The binder covers a patch of short helices and loops on a DNA-binding protein from Pseudonocardiaceae. This surface mixes arginines and acidic residues with hydrophobic side chains. The binder is an antibody Fv, with residues numbered sequentially along each chain.

Target sequence: MEHLVGAAEIGQMLRVGRQRVQQLVSREDFPAPEATLAMGKVWRTEVIRRWVIEHGREVYEDDEARSPGEAESGPGDH

Starting heavy and light chains: VH: QVQLVQSGAEVKKPGASVKLSCKASGYTLTSALIHWVRQAPGQSLEWLGWISLDEGITQYSQKFQDRVTITRDTSARTSYMELSSLRSGDTAVYFCARMNLGIPNPDNNYWGKGTLVTVSS VL: DIQMTQSPDSLAVSLGERATINCKSSQSIDYDDDGDNDFAWYQQKPGQPPKVLIYWGDNRASGVPDRFSASGSGTDFTLTISSLQAADVAVYYCHQSYRGLVTFGQGTKVEIK

This is the structural model for those sequences.
């Protein structure tokens, strides 16, 4: 179980790259971080999940080991 | 692979209600969002609302919020849209669509074939 | 609801010529002062559902040729087809999703002159 996410984990949740995560976290309505650590800002996972869904965005849960950008390609070149 | 299968055409009288269904089949994300959009013949697209299949969280168009109810059956991976107090202006093709707002990647953007609803006296 | 008004309603352009479509929102759809917004252009061909053409300013969806480009922020948005091809005959819709609430423009029908 994980209660906290940072920018990298948000990118994995949304399958977007680092630059897009920075745009999203800078939005005026993006949730305030739970804390700011030496490694960066952290948020509660449930807060981010709720914000994402309330903005009509989908959450991906199947790729803890993937880099954020790899999941944006569709199913193969059938 | 992913398909959105919509219920069949409906003919209704003014004042009635209609309830349409949209079943997601194939691979579908746990938190997939289903949008409902209509298009009268030769007219523009009108967004009605969306629902998250897993959480049941909804958003509605302000224009339709008093007459539209969007629901889901999570185990059936099906969304329903009910429009009440029908009038002739509600004659349209009603689409369901999987859309990921803000990142409308075509690989994640699927539309059903649509359901024609005809409202006539 | 935020209203999206396109102009023109229809446009006839010779093959190989430039087509320009404008979209104006009833209020700013930017999240801040730097042009960050949830704006997209959709293309709909006869008998087909719409599909995404361009999103996040000038990001072309997979398979969209580079003759399609877009610009704008705030309330004013533009779609440009630099050299119209027969395959581009379609109705084009602007689309906004500010804070998860969606509005389409009324559409612009593009035809070959």
């Amino acid at each position: 179980m994980e209660h906290l996410v940072g920018a990298a984990e948000i990118g994995q949740m949304l399958r977007v790259g680092r630059q897009r995560v920075q745009q999203l976290v800078s939005r005026e309505d993006f949730p305030a971080p739970e804390a700011t650590l030496a490694m960066g800002k952290v948020w509660r996972t449930e807060v981010i999940r709720r914000w994402v869904i309330e903005h009509g965005r989908e959450v991906y849960e199947d790729d803890e080991a993937r880099s954020p950008g790899e999941a944006e390609s569709g199913p193969g070149d059938h | 692979q992913v398909q959105l299968v919509q219920s069949g055409a409906e003919v209704k009288k003014p004042g009635a209600s209609v309830k349409l269904s949209c079943k997601a089949s194939g691979y579908t994300l746990t938190s997939a969002l289903i949008h409902w959009v209509r298009q009268a013949p030769g007219q523009s697209l009108e967004w009605l609302g969306w629902i998250s299949l897993d959480e049941g969280i909804t958003q509605y168009s302000q224009k339709f919020q008093d007459r539209v109810t969007i629901t889901r059956d999570t185990s059936a991976r099906t969304s329903y849209m009910e429009l009440s107090s029908l009038r002739s202006g509600d004659t349209a093709v009603y689409f369901c669509a999987r859309m990921n707002l803000g990142i409308p990647n075509p690989d994640n953007n699927y539309w059903g074939k649509g359901t024609l609803v005809t409202v006539s006296s | 609801d935020i209203q999206m008004t396109q102009s023109p309603d229809s446009l006839a352009v010779s093959l190989g010529e430039r087509a320009t479509i404008n979209c104006k929102s009833s209020q700013s759809i930017d999240y801040d002062d730097d042009g960050d917004n949830d704006f997209a252009w959709y293309q709909q061909k006869p008998g087909q559902p719409p599909k995404v053409l361009i999103y996040w300013g000038d990001n072309r969806a997979s398979g969209v040729p580079d003759r399609f480009s877009a610009s704008g922020s705030g309330t004013d948005f533009t779609l440009t087809i630099s050299s119209l091809q027969a395959a581009d005959v379609a109705v084009y819709y602007c689309h906004q999703s500010y804070r998860g609430l969606v509005t389409f423009g009324q559409g612009t029908k593009v035809e070959i002159k």

Every structure and every change in binding here comes from a computational model judging predicted interfaces, and none is measured. Each step mutates the reference, meaning the best design so far, and is compared with it.

Q: In step 1, does predicted binding survive light-chain R99->K intact?

A: Yes, it is about the same, and the starting design remains the reference. In CDR-L3, the arginine forms salt bridges with target E28 and D29. Lysine loses them but still lies against D29. A long, positive side chain near this acidic loop may be enough, even without close ion pairing.

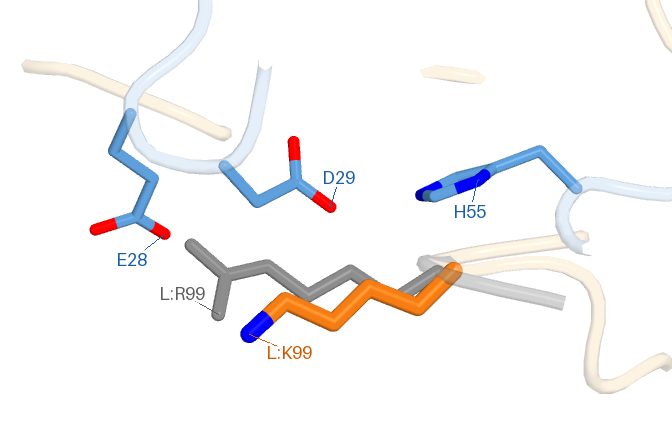
Light-chain R99->K near target E28, D29 and H55, with the old side chain gray, the new one orange and target residues blue. Dashes in these pictures mark polar contacts in a single prediction; some don't hold up in repeat predictions, and the text doesn't count them.

Q: In step 2, does heavy-chain L33->I make the modelled association with the target less stable?

A: No, it becomes more stable in the model, and this design becomes the reference. Both side chains at this CDR-H1 position rest on target G56 and E58, with a backbone hydrogen bond to E58. Elsewhere, light-chain Y98 loses its hydrogen bond to target E28. These contacts do not explain the gain, though isoleucine, which branches closer to the backbone, may fit a little differently.

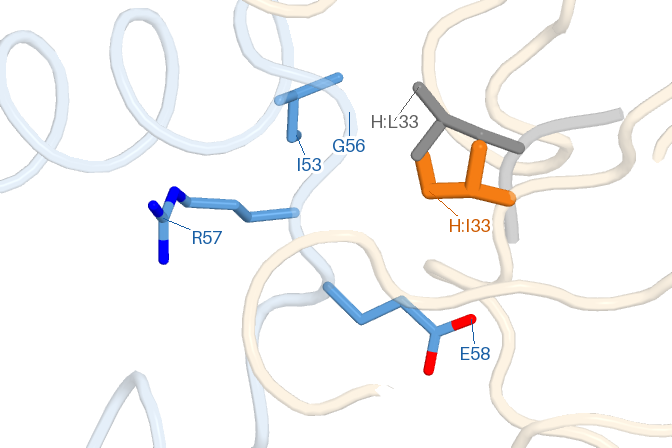
Heavy-chain L33->I beside target I53, G56, R57 and E58.

Q: In step 3, what is the predicted effect of heavy-chain G102->W on binding?

A: Positive, so the tryptophan is carried forward. The glycine in CDR-H3 only grazes target R57, whereas tryptophan packs against target L14, L24, W51, H55 and R57. The pose shifts, and heavy-chain N100 and L101 lose hydrogen bonds to the target backbone. Burying a large aromatic ring in this partly hydrophobic site probably outweighs those losses.

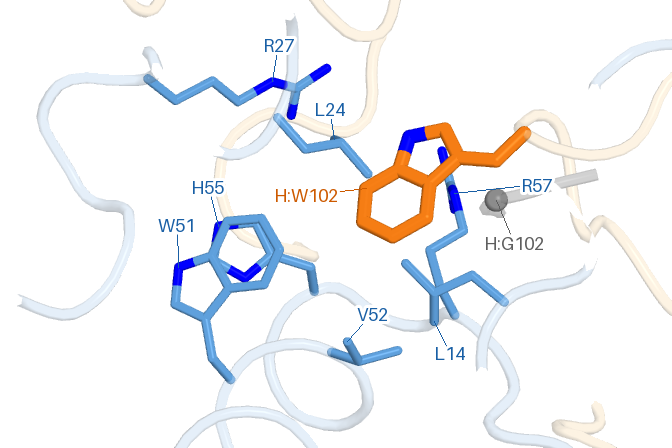
Heavy-chain G102->W among target L14, L24, R27, W51, V52, H55 and R57.

Q: In step 4, could heavy-chain L101->N weaken the predicted interaction?

A: Unlikely; it should stay similar, and the reference is unchanged. Leucine and asparagine alike only brush target R57, so this CDR-H3 position seems to have little hydrophobic contact to lose. Nearby, light-chain D38 gains a salt bridge with target R57, while light-chain Y31 comes away from target H55.

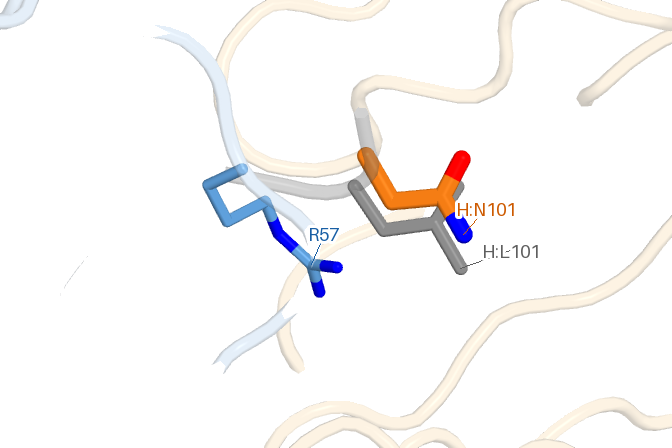
Heavy-chain L101->N next to target R57.

Q: In step 5, is computed binding impaired by heavy-chain I33->L?

A: Yes, it is impaired, and the reference keeps isoleucine. The restored leucine touches the same target residues, G56, R57 and E58, and retains the backbone hydrogen bond. Heavy-chain I103 loses contact with target Y60, but polar contacts to target R57 appear. The contacts offer no clear cause, although the result agrees with step 2.

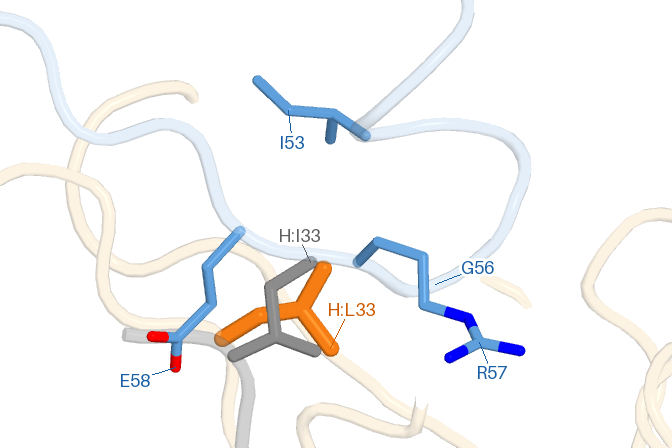
Heavy-chain I33->L beside target I53, G56, R57 and E58.

Q: In step 6, do heavy-chain I33->L, I103->S and N105->S together compromise predicted recognition of the target?

A: No, predicted recognition improves, and all three mutations enter the reference. Heavy-chain L33 now rests on target I53 and G56, still bonded through its backbone to E58. In CDR-H3, I103 lies against target R15 and Y60; its replacement, serine, stays on R15 and hydrogen-bonds to the backbone of target L14. Heavy-chain S105 grazes target S67 and E70, where asparagine has no steady contact, and heavy-chain N108 comes to rest on target Y60.

Since leucine alone is unfavorable in step 5, the serines may help the loop settle, or may change what position 33 prefers. No single mutation can take the credit.

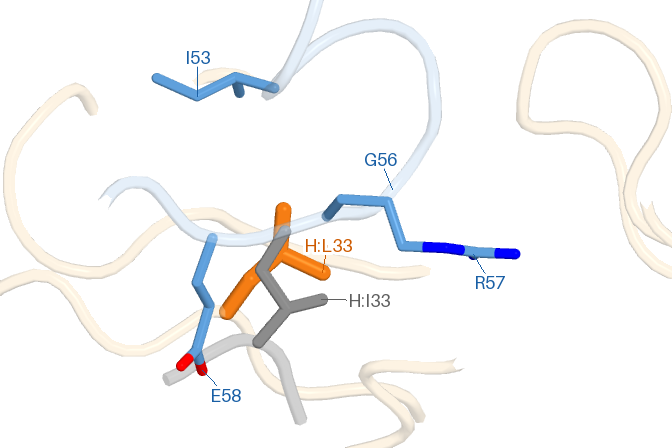
Heavy-chain I33->L with target I53, G56, R57 and E58.

Q: In step 7, does modelled binding survive light-chain R99->S intact?

A: No, it weakens greatly in the model, so arginine stays. Arginine lies against target D29 and forms a salt bridge with it, while serine only skims target E54 and H55. Heavy-chain S103 and N108 also lose their respective contacts with target L14 and Y60. Given that lysine is tolerated, the likely requirement is reach, positive charge or both.

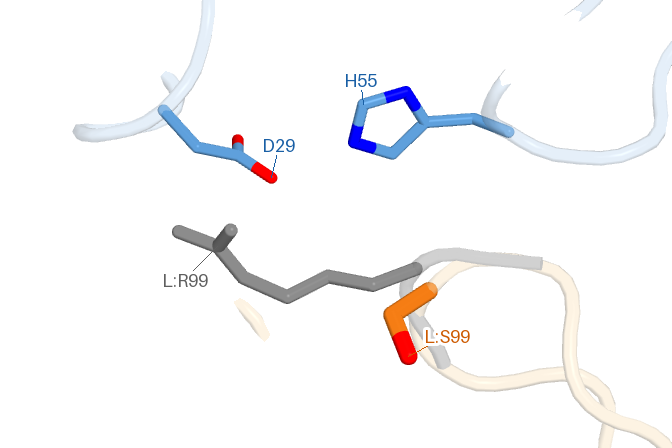
Light-chain R99->S near target D29 and H55.

Q: In step 8, does heavy-chain S103->A make the predicted association less stable?

A: No, predicted stability is about the same, and the reference keeps serine. Alanine still sits against target R15 but has no hydroxyl to bond with the backbone of target L14. That hydrogen bond therefore looks dispensable, and a small side chain seems sufficient here.

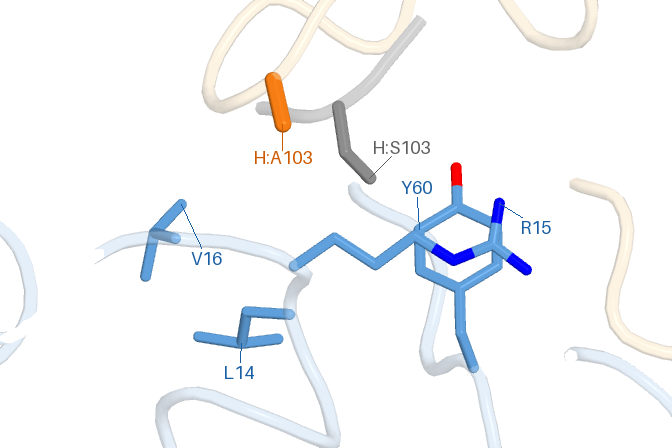
Heavy-chain S103->A near target L14, R15, V16 and Y60.

Q: In step 9, what does light-chain N37->Y do to computed binding?

A: Neutral, so the reference stands. The asparagine in CDR-L1 hardly reaches target R27, and tyrosine makes no lasting contact. Light-chain Y31 gains a hydrogen bond to target R27, and light-chain D32 gains one to the backbone of target E28, though this brings like charges together. An aromatic ring apparently adds little when it has nothing to lie against.

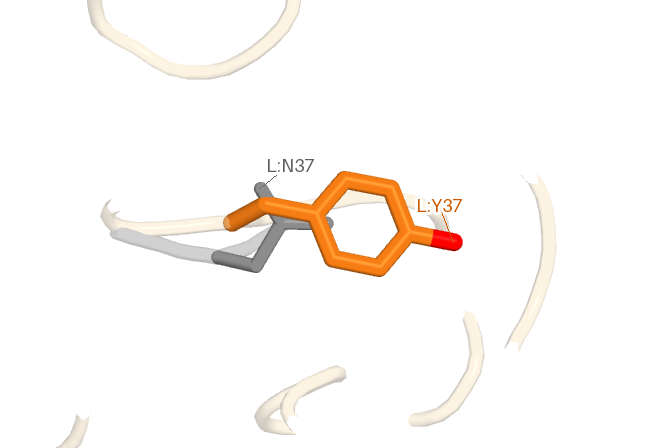
Light-chain N37->Y, with no target residue close enough to be drawn.

Q: In step 10, could heavy-chain A32->P weaken the modelled interaction?

A: Unlikely; it should remain much the same, and proline is not adopted. Both residues at this CDR-H1 position just graze target E58. Heavy-chain T30 gains a hydrogen bond to E58, and heavy-chain L29 reaches target Y60, while heavy-chain S103 and N108 lose contacts. These gains and losses may roughly cancel.

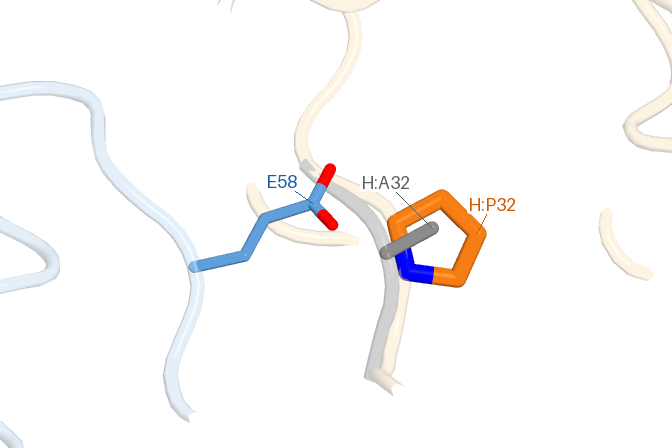
Heavy-chain A32->P next to target E58.

Q: In step 11, is predicted binding impaired by heavy-chain L101->V?

A: Yes, impaired, so leucine remains. Valine, like leucine, scarcely meets target R57, and the changes appear elsewhere. Despite some new contacts, heavy-chain W102 loses its packing on target V52, heavy-chain N108 leaves target Y60, and light-chain Y31 leaves target D29. Because asparagine is tolerated in step 4, one possibility is that valine's branching close to the backbone disturbs the loop holding the tryptophan.

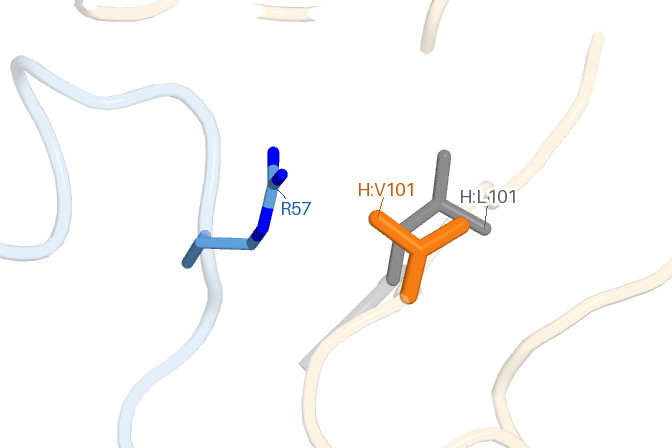
Heavy-chain L101->V next to target R57.

Q: In step 12, does heavy-chain S52->V compromise recognition in the model?

A: No, modelled recognition is essentially unaffected, and the reference stays. In CDR-H2, serine makes only glancing contact with target I53, while valine packs against it. However, heavy-chain E55 loses its own packing on I53, so one contact may simply replace another.

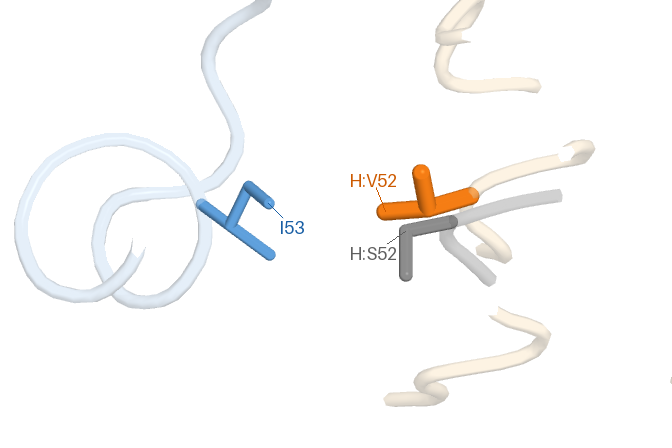
Heavy-chain S52->V next to target I53.

Q: In step 13, does predicted binding survive heavy-chain I57->R, heavy-chain R98->H and light-chain D38->S intact?

A: No, it is predicted to weaken severely, and none is kept. In the reference, heavy-chain I57 rests on target I53, heavy-chain R98 pairs with target E58, and light-chain D38 pairs with target R27 and R57. The model cannot place the mutant with confidence, so its contacts are unknown. Removing complementary charges from both chains while replacing a hydrophobic contact is a plausible cause, but the effects cannot be separated.

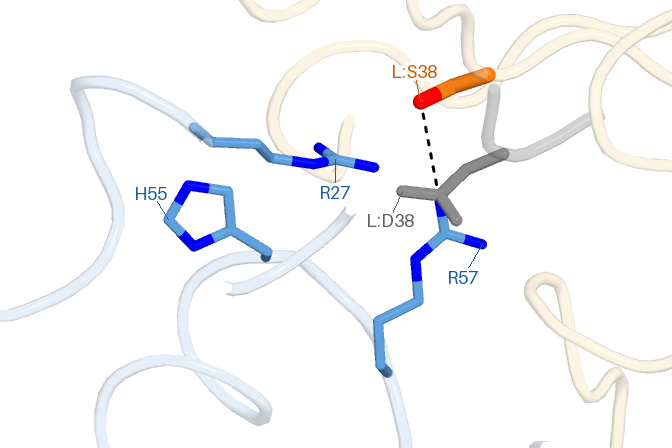
Light-chain D38->S with target R27, H55 and R57.

Q: In step 14, do heavy-chain R98->L, L101->N and S105->N make the computed association less stable?

A: Yes, far less stable in the model, and the reference holds. Heavy-chain L98 cannot form arginine's salt bridge and hardly meets target E58, to which heavy-chain L33 also loses its backbone hydrogen bond. Heavy-chain N101 gains a hydrogen bond to target R57, while N105 loses serine's faint contact with target S67 and E70. Both asparagines appear in earlier designs without such a drop, which makes the lost arginine the main suspect, though it is not tested alone.

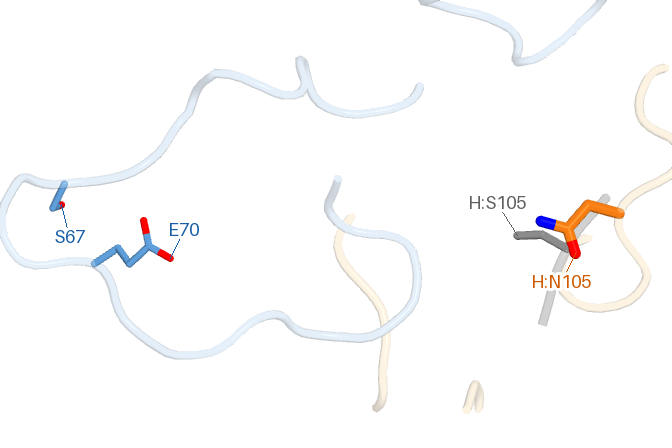
Heavy-chain S105->N near target S67 and E70.

Q: In step 15, what is the expected effect of light-chain R99->K on binding to the target?

A: Neutral, and the reference retains arginine. As in step 1, lysine keeps the packing on target D29 without the salt bridge. Set beside the serine of step 7, this again suggests that a long, positive side chain matters more than that particular bond.

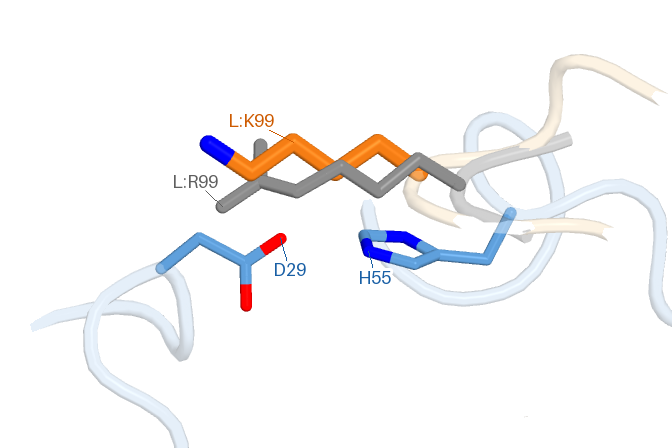
Light-chain R99->K near target D29 and H55.

Q: In step 16, could heavy-chain L29->M, heavy-chain R98->H and light-chain N59->R weaken the predicted interaction?

A: Yes, they likely weaken it, and they are not carried forward. Heavy-chain M29 packs on target E58 and Y60, whereas leucine only brushes target E64. Heavy-chain H98, probably uncharged, makes a hydrogen bond to target E58 in place of a salt bridge. In CDR-L2, light-chain N59 hydrogen-bonds to target R20, but its replacement presses a positive charge against that arginine. Either charge change could outweigh the added packing and the new hydrogen bonds from heavy-chain T30.

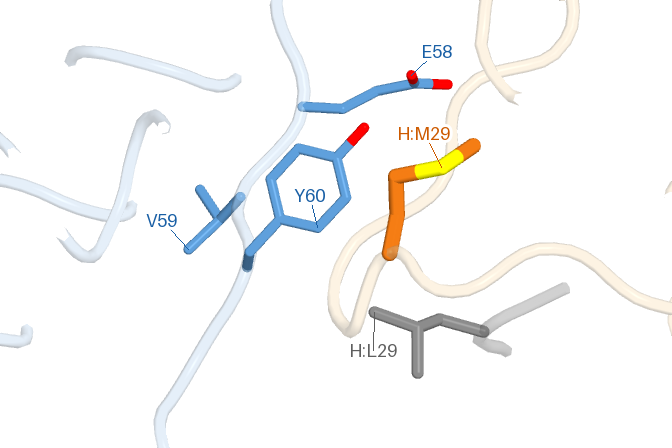
Heavy-chain L29->M near target E58, V59 and Y60, with the old binder laid onto the new pose.

Q: In step 17, is modelled binding impaired by light-chain D38->Y?

A: Yes, heavily impaired, so aspartate stays. This CDR-L1 residue forms salt bridges with target R27 and R57, whereas tyrosine offers only a hydrogen bond to R57. The pose shifts, and although other light-chain aspartates find target arginines, heavy-chain W102 loses its packing on target L14, L24 and W51. A bulky, neutral ring probably both breaks the charge pairing and displaces the tryptophan.

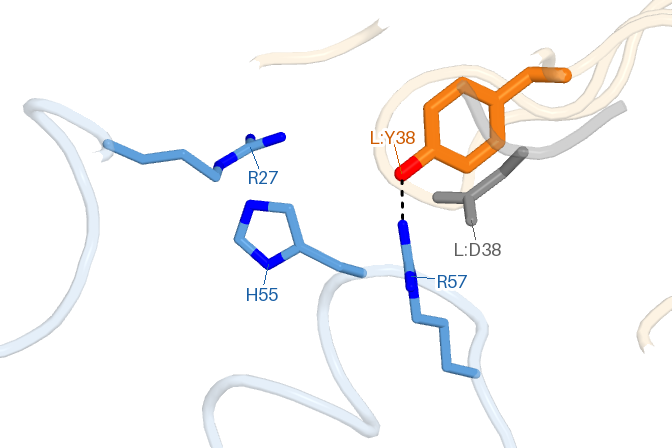
Light-chain D38->Y with target R27, H55 and R57.

The best design is the one from step 6. It differs from the start by heavy-chain G102->W, I103->S and N105->S, with position 33 back at leucine. Its interface is modelled with confidence, and it is predicted to bind far better than the starting design.

Final heavy and light chains: VH: QVQLVQSGAEVKKPGASVKLSCKASGYTLTSALIHWVRQAPGQSLEWLGWISLDEGITQYSQKFQDRVTITRDTSARTSYMELSSLRSGDTAVYFCARMNLWSPSPDNNYWGKGTLVTVSS VL: DIQMTQSPDSLAVSLGERATINCKSSQSIDYDDDGDNDFAWYQQKPGQPPKVLIYWGDNRASGVPDRFSASGSGTDFTLTISSLQAADVAVYYCHQSYRGLVTFGQGTKVEIK

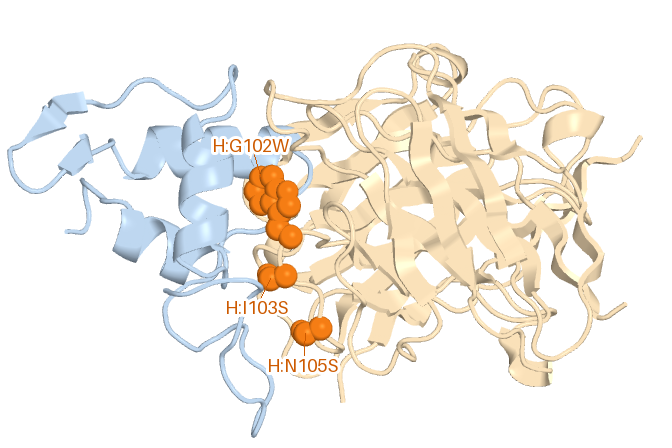
The whole final complex, with the target pale blue, the binder pale orange and the side chains that differ from the start as orange spheres.

For this target, the predictions favor a large aromatic side chain at heavy-chain 102, filling the site lined by target L14, L24, W51, V52, H55 and R57. Around it they favor matched charges: a small acid at light-chain 38 for target R27 and R57, arginine or lysine at light-chain 99 for target D29, and probably arginine at heavy-chain 98 for target E58, though that position is only changed alongside others.

Heavy-chain 33 suits an aliphatic residue against target G56, with isoleucine or leucine preferred according to context, and serine or alanine serves at heavy-chain 103. The predictions argue against valine at heavy-chain 101, a short neutral residue at light-chain 99, tyrosine at light-chain 38 and, more tentatively, a positive charge facing target R20.